User: What chemical problem does a binder face on this Sphingomonas phasin family protein?

Model: It must cover a largely helical surface where methionines, leucines and phenylalanines lie among polar and charged groups, burying the greasy parts without stranding the polar ones. The structures and binding outcomes here are all computed, and none is measured.

User: Here are the sequences.

Target: MVDINEFANKAKEAFDEKIADPARKAHLKFVEGGSNLGLRMLDQAESNTREAFAAMRQVASAQDLSQVMKIQGDFIREQSNRSVNQAREIGELIMKFGREVVTPTKEE

Starting minibinder: PSEEEKLSMDPEELERRARESMLEINIKQTITALIALVRMGAPESLINRAIRILRRLGVSPSDIEQVLRIAA

Backbone model:
């Protein structure tokens, strides 16, 4: 059971520390067209939702309790791995965006 | 808790718990995305898409409103 308030507060704090704070320290300005980052996050959420419902369909078709536990375990492991990769993707987008804003001049 | 104990559980209860566990991770990730969208000033169309995902995952409108207040 998810405690929505507790989790949302922690997620906001993490977002500020991991994404907003580094952008501010680098004197980056969030461009109003920052929808690329938001779109990527939404695409990730939609993909995760599809995988979750696919796993639930597998559970509904399972022949015994052992199969249910295997499907659940495999899904949790896969989702955890996806979460790590998705967080890395978001971080890379933030860093790429920052480089484009402060790209060095020709005097390298 | 043993393998035999789990096999003696009500199959409907075990299936329900498996679904809840699968949804919990997805709910958390979707809330994270919603907070990020709001704090970055994303268009309402993207914010509404995230809200629709949470509704499909069974998150109540009042809980979604609270997440939006926190993200503001």
């Amino acid at each position: 059971m998810v405690d929505i308030n507790e989790f949302a507060n922690k997620a906001k704090e993490a977002f500020d520390e991991k994404i907003a704070d580094p952008a501010r320290k680098a004197h980056l300005k969030f461009v109003e067209g920052g929808s690329n980052l938001g779109l990527r996050m939404l695409d990730q959420a939609e993909s995760n939702t599809r995988e979750a419902f696919a796993a639930m369909r597998q559970v509904a078709s399972a022949q015994d309790l052992s199969q249910v536990m295997k499907i659940q375990g495999d899904f949790i492991r896969e989702q955890s791995n996806r979460s790590v990769n998705q967080a890395r993707e978001i971080g890379e987008l933030i860093m790429k965006f920052g480089r484009e804003v402060v790209t060095p001049t020709k005097e390298e | 808790p043993s393998e035999e104990e789990k096999l003696s559980m009500d199959p409907e209860e075990l299936e329900r718990r498996a679904r809840e566990s699968m949804l919990e991770i997805n709910i958390k990730q979707t809330i994270t995305a919603l907070i990020a969208l709001v704090r970055m000033g994303a268009p309402e169309s993207l914010i509404n898409r995230a809200i629709r995902i949470l509704r499909r995952l069974g998150v109540s409108p009042s809980d979604i409103e609270q997440v939006l207040r926190i993200a503001a």

Each substitution is made in the binder's working design, its best version so far. Is predicted binding diminished by p.Lys6Met, in helix 1?

Model: No, it is undiminished. Lysine only grazes the target's Leu65 and Met69. Methionine settles against Met69, a nonpolar match that brings no evident gain, so Lys6 stays.

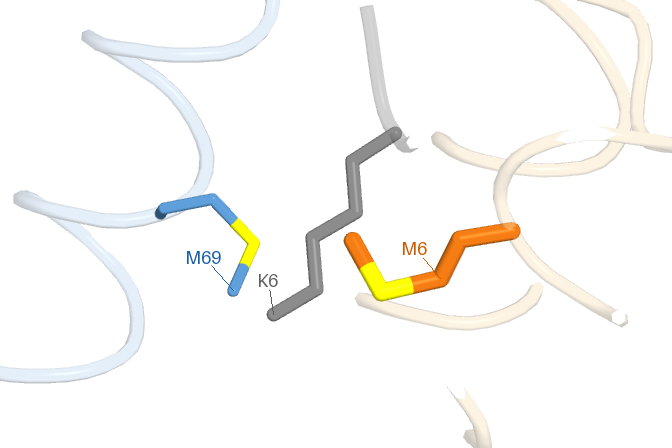
The p.Lys6Met site by target Met69, with the old binder overlaid on the new pose: old side chain gray, new orange, target residues blue. These views use one predicted model apiece and draw its polar contacts as dashes; the discussion ignores those that don't recur across predictions.

User: Is the binder improved by p.Pro11Val, in helix 2, with p.Gln66Arg, in helix 4?

Model: It appears not; predicted binding is about the same. Valine, like proline, just brushes the target's Leu65, while arginine takes over glutamine's contact with target Asn5. Neither is kept.

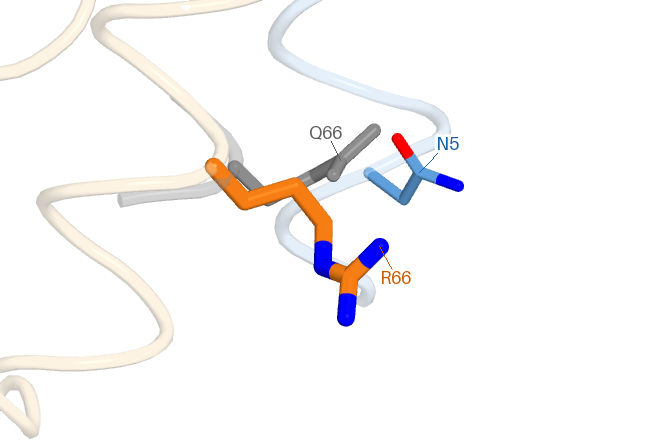
The p.Gln66Arg substitution beside target Asn5.

User: Is the p.Glu15Gln variant, in helix 2, a stronger or weaker binder than the working design?

Model: A stronger one, as modelled. Glutamine keeps glutamate's packing against target Val59 and adds hydrogen bonds to the backbone of Val59 and Ala62. Its amide can donate to backbone carbonyls, which a carboxylate cannot, and that plausibly explains the gain. Gln15 joins the working design.

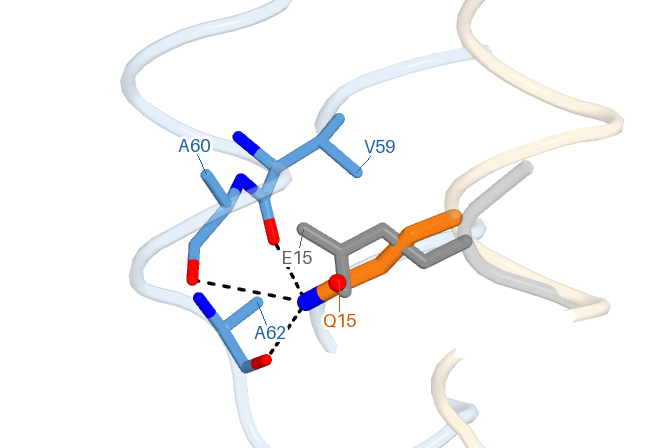
The p.Glu15Gln substitution with target Val59, Ala60 and Ala62.

User: Does p.Ala36Asn, also in helix 2, diminish predicted binding?

Model: Yes, it does. Both residues sit against the target's Phe15 and Met41, a greasy spot that probably suits a methyl better than an amide. Elsewhere some contacts form, but binder Ala33 loses target Met41 and binder Met40 loses target Phe30. Ala36 stays.

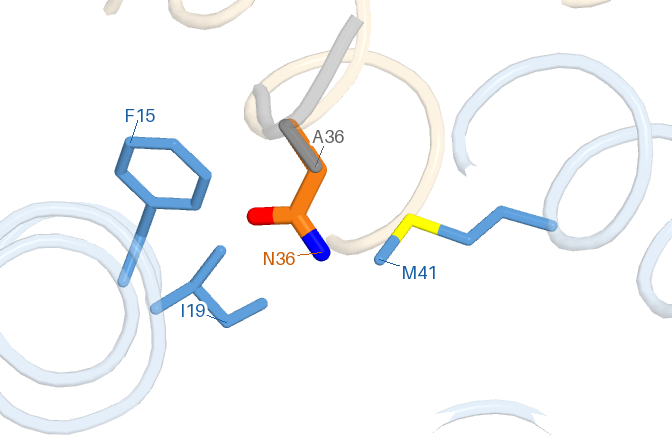
The p.Ala36Asn substitution among target Phe15, Ile19 and Met41.

User: Does p.Arg19Tyr, on the same helix, improve the binder?

Model: It appears not; computed binding worsens. Arginine lies against target Met56, and tyrosine reaches Val59 and Ala60 as well. The broader contact does not explain the decline, and Arg19 remains.

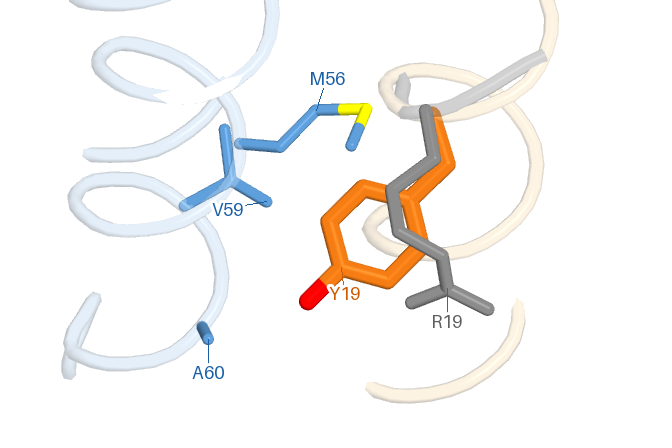
The p.Arg19Tyr substitution with target Met56, Val59 and Ala60.

User: Which describes p.Leu14Ile, early in helix 2: stronger or weaker?

Model: Neither; it is predicted to bind equivalently. Isoleucine keeps leucine's contact with target Leu65 and adds Val68. This nonpolar patch seems to accept either shape, and Leu14 stays.

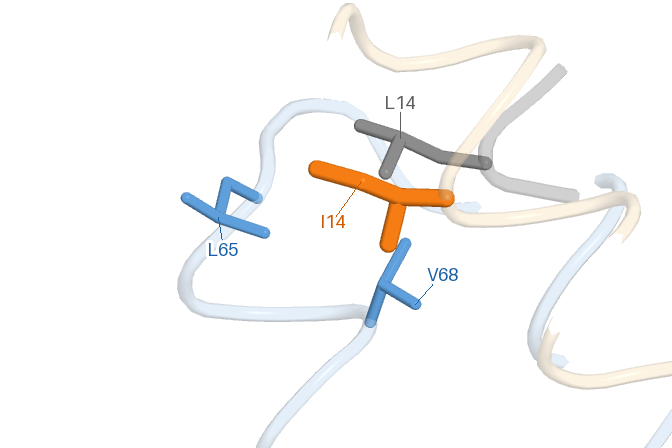
The p.Leu14Ile substitution against target Leu65 and Val68.

User: Is binding diminished by p.Glu24Gln, midway along that helix?

Model: No, the prediction holds steady. Contact shifts from the target's Val2 to Met1, and binder Leu37 loses target Leu42. The negative charge looks dispensable here, but Glu24 is retained.

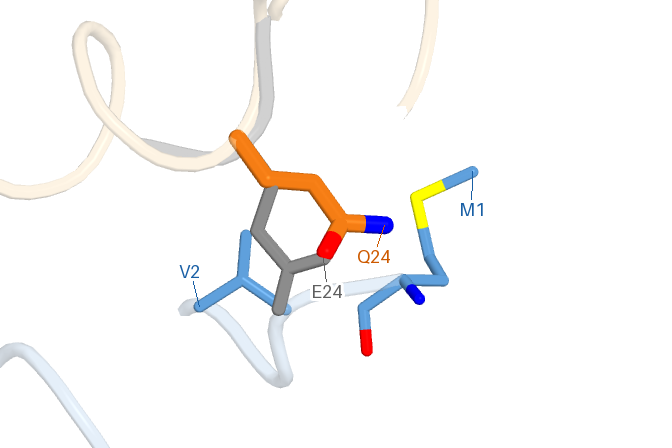
The p.Glu24Gln substitution near target Met1 and Val2.

User: Is p.Lys28Arg, a turn further on, an improvement?

Model: It appears not; modelled binding is unchanged. Both rest on the target's Val2 and Phe7, presumably through the hydrocarbon stem each provides. Lys28 stays.

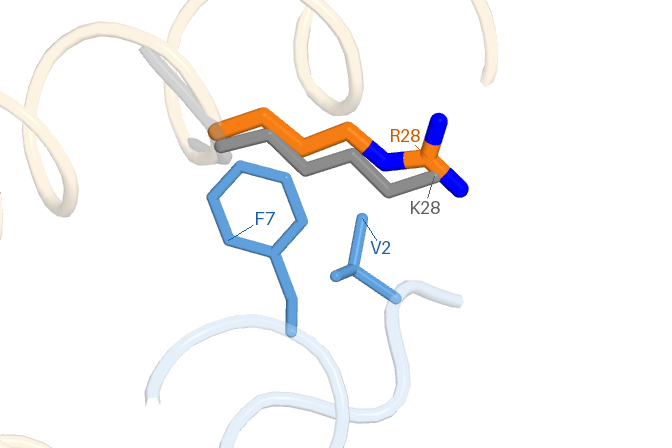
The p.Lys28Arg substitution against target Val2 and Phe7.

User: Do p.Arg19Glu and p.Ile31Val, both in helix 2, make a stronger binder or a weaker one?

Model: A weaker one, by prediction. Glutamate still touches target Met56 but reverses the charge. Valine, a carbon shorter than isoleucine, keeps target Phe7 and Ala8 but loses Ile4. Either substitution could be responsible, and both are dropped.

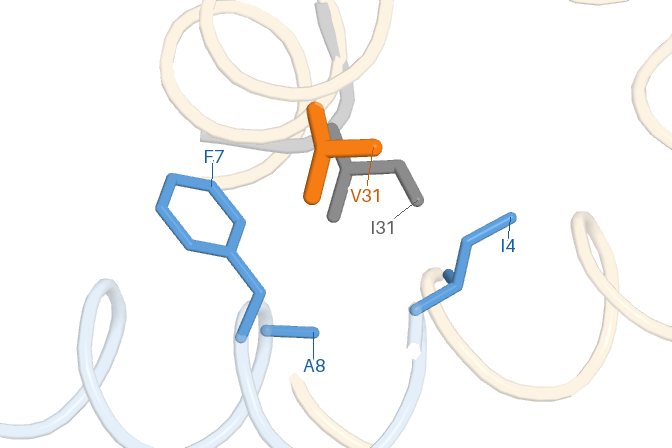
The p.Ile31Val substitution with target Ile4, Phe7 and Ala8.

User: Does p.Ala42Gly, in the loop after helix 2, diminish binding?

Model: Yes, in the model. Neither residue makes lasting contact with the target, though binder Ile53 loses target Ala45. Glycine may loosen the loop that positions helix 3. Ala42 stays.

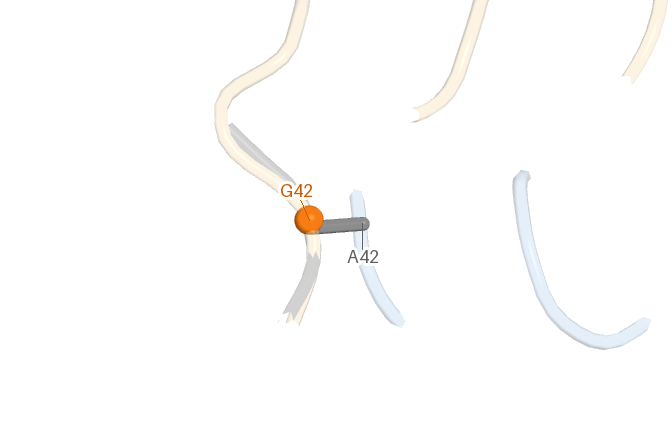
The p.Ala42Gly substitution, with no target residue near enough to draw.

User: Is the binder improved by p.Arg49Lys, in helix 3?

Model: It appears not; expected binding worsens. Arginine packs against target Leu42 and forms a salt bridge with Asp43. Its reach and broad guanidinium may matter beyond charge, but the lysine variant's pose is too uncertain to tell. Arg49 stays.

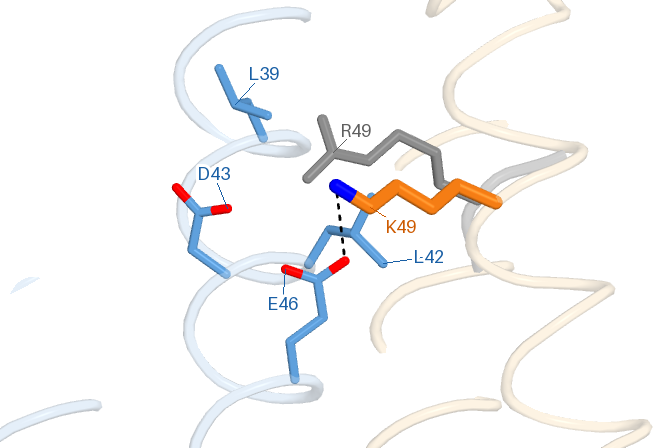
The p.Arg49Lys substitution near target Leu39, Leu42, Asp43 and Glu46.

User: Is p.Gln66Arg on its own stronger or weaker?

Model: Neither; predicted binding is equivalent. Arginine only skims target Asn5, where glutamine packs, and binder Ile53 loses target Ala45. As in the earlier pairing, the added charge offers no apparent benefit, so Gln66 remains.

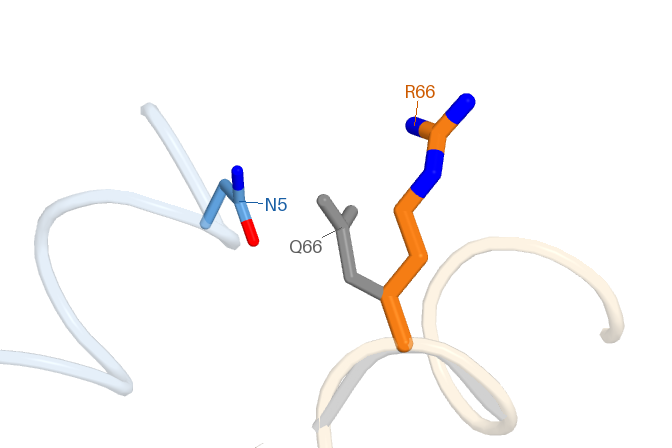
The lone p.Gln66Arg substitution beside target Asn5.

User: Is binding diminished by p.Leu57Gln, in helix 3?

Model: No, it is predicted to be undiminished. Leucine's packing on target Phe53 gives way to a hydrogen bond with Thr49, apparently an even trade. The working design keeps Leu57.

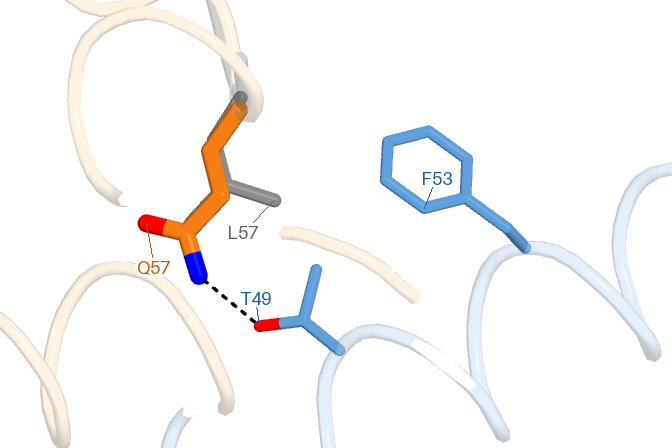
The p.Leu57Gln substitution with target Thr49 and Phe53.

User: Does p.Asn26His, in the middle of helix 2, improve things?

Model: It appears not; computed binding worsens. Asparagine fits against target Asn48. A ring may be too bulky there, although the histidine variant cannot be placed reliably enough to confirm that. Asn26 stays.

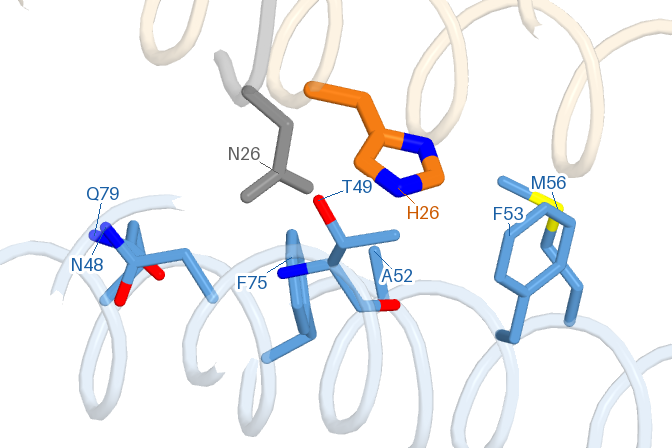
The p.Asn26His substitution amid target Asn48, Thr49, Ala52, Phe53, Met56, Phe75 and Gln79.

User: Which better describes p.Leu57Ala: stronger or weaker?

Model: Much stronger, as predicted. Alanine gives up leucine's contact with target Phe53 and makes no steady one of its own. Elsewhere, binder Arg19 gains target Val59, and binder Glu24 packs on target Met1 and hydrogen-bonds to its backbone, while contacts with target Met41, Leu42 and Asn48 are lost. Since glutamine brought no gain, small size may be what helps, letting the helices resettle. Ala57 is carried forward.

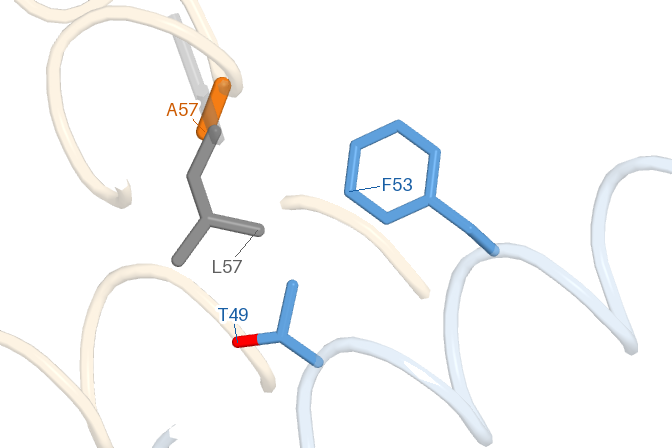
The p.Leu57Ala substitution near target Thr49 and Phe53.

User: Do p.Lys6Ala and p.Ile25Phe, in helices 1 and 2, diminish binding?

Model: Yes, predicted binding falls sharply. Alanine, like lysine, touches target Met69. Phenylalanine presses on target Gln79, where isoleucine only grazes it and Phe75. The contacts with target Met41, Leu42 and Asn48 return, but binder Glu24 loses target Met1 and binder Asn26 loses target Ala52. The ring may shift the helix, though neither substitution is isolated. Both are discarded.

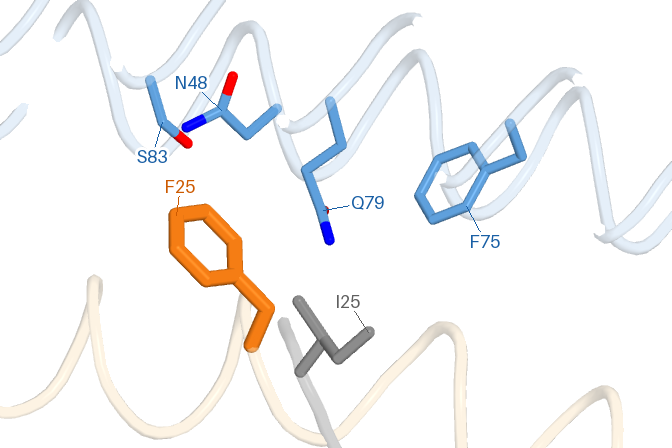
The p.Ile25Phe substitution among target Asn48, Phe75, Gln79 and Ser83.

User: Is the binder improved by p.Arg39Lys, in helix 2, with p.Leu46Gln, in helix 3?

Model: It appears so; modelled binding strengthens. Lysine keeps arginine's salt bridge to target Asp16 and its packing on Phe15. It stops packing against the like-charged Lys12, though it remains close. Glutamine retains leucine's contacts with target Leu39 and Leu42. Binder Leu37 and Met40 gain target Leu42 and Gly34 respectively, while binder Arg19 loses target Val59. The credit cannot be divided, and both substitutions are kept.

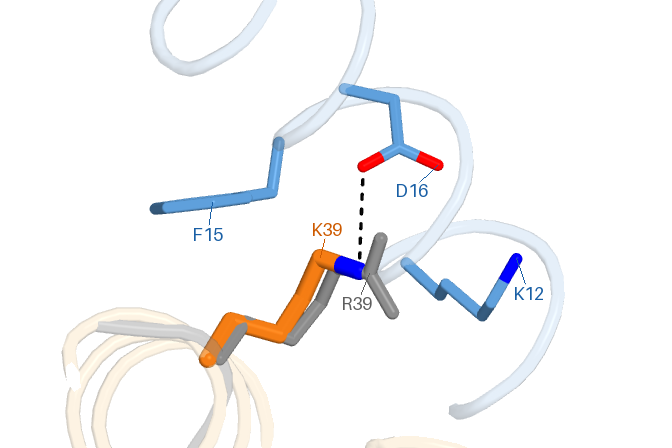
The p.Arg39Lys substitution with target Lys12, Phe15 and Asp16.

User: Which design is best overall?

Model: The one carrying p.Glu15Gln, p.Arg39Lys, p.Leu46Gln and p.Leu57Ala. It is predicted to bind far better than the start, with a confidently modelled interface.

Final sequence: PSEEEKLSMDPEELQRRARESMLEINIKQTITALIALVKMGAPESQINRAIRILRRAGVSPSDIEQVLRIAA

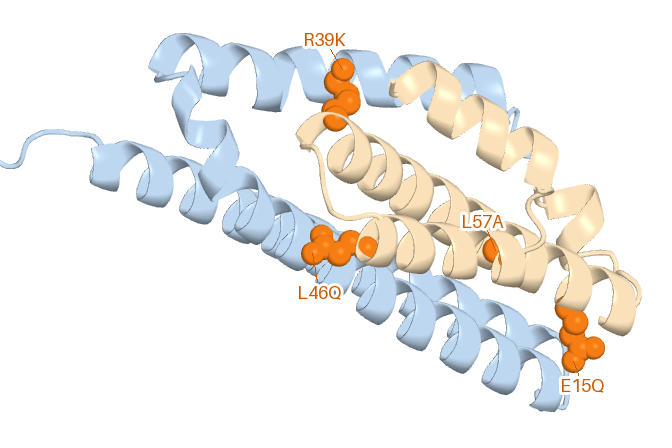
The final complex, with the target pale blue, the binder pale orange and side chains that differ from the start as orange spheres.

User: What does this target want from a binder?

Model: The predictions favor a long helix with nonpolar side chains along its contact face. Binder Met22 nestles among target Met56, Ile71 and Phe75, while binder Ile31, Ile35 and Ile70 cover the target's first helix, and Ala36 and Met40 meet its Phe15. Of these, only positions 31 and 36 are varied.

On the binder's polar side, they favor a hydrogen-bond donor at 15 for the target backbone, a compact asparagine at 26 and arginine at 19. They also favor arginine at 49, facing target Asp43 and Glu46, and lysine at 39, facing Asp16, together with glutamine at 46. Position 57 does best small.

They argue against asparagine at 36, rings at 19 or 26, glycine at 42, lysine at 49, and the two pairings of Glu19 with Val31 and Ala6 with Phe25. Extra contact alone is no guide to predicted strength on this surface.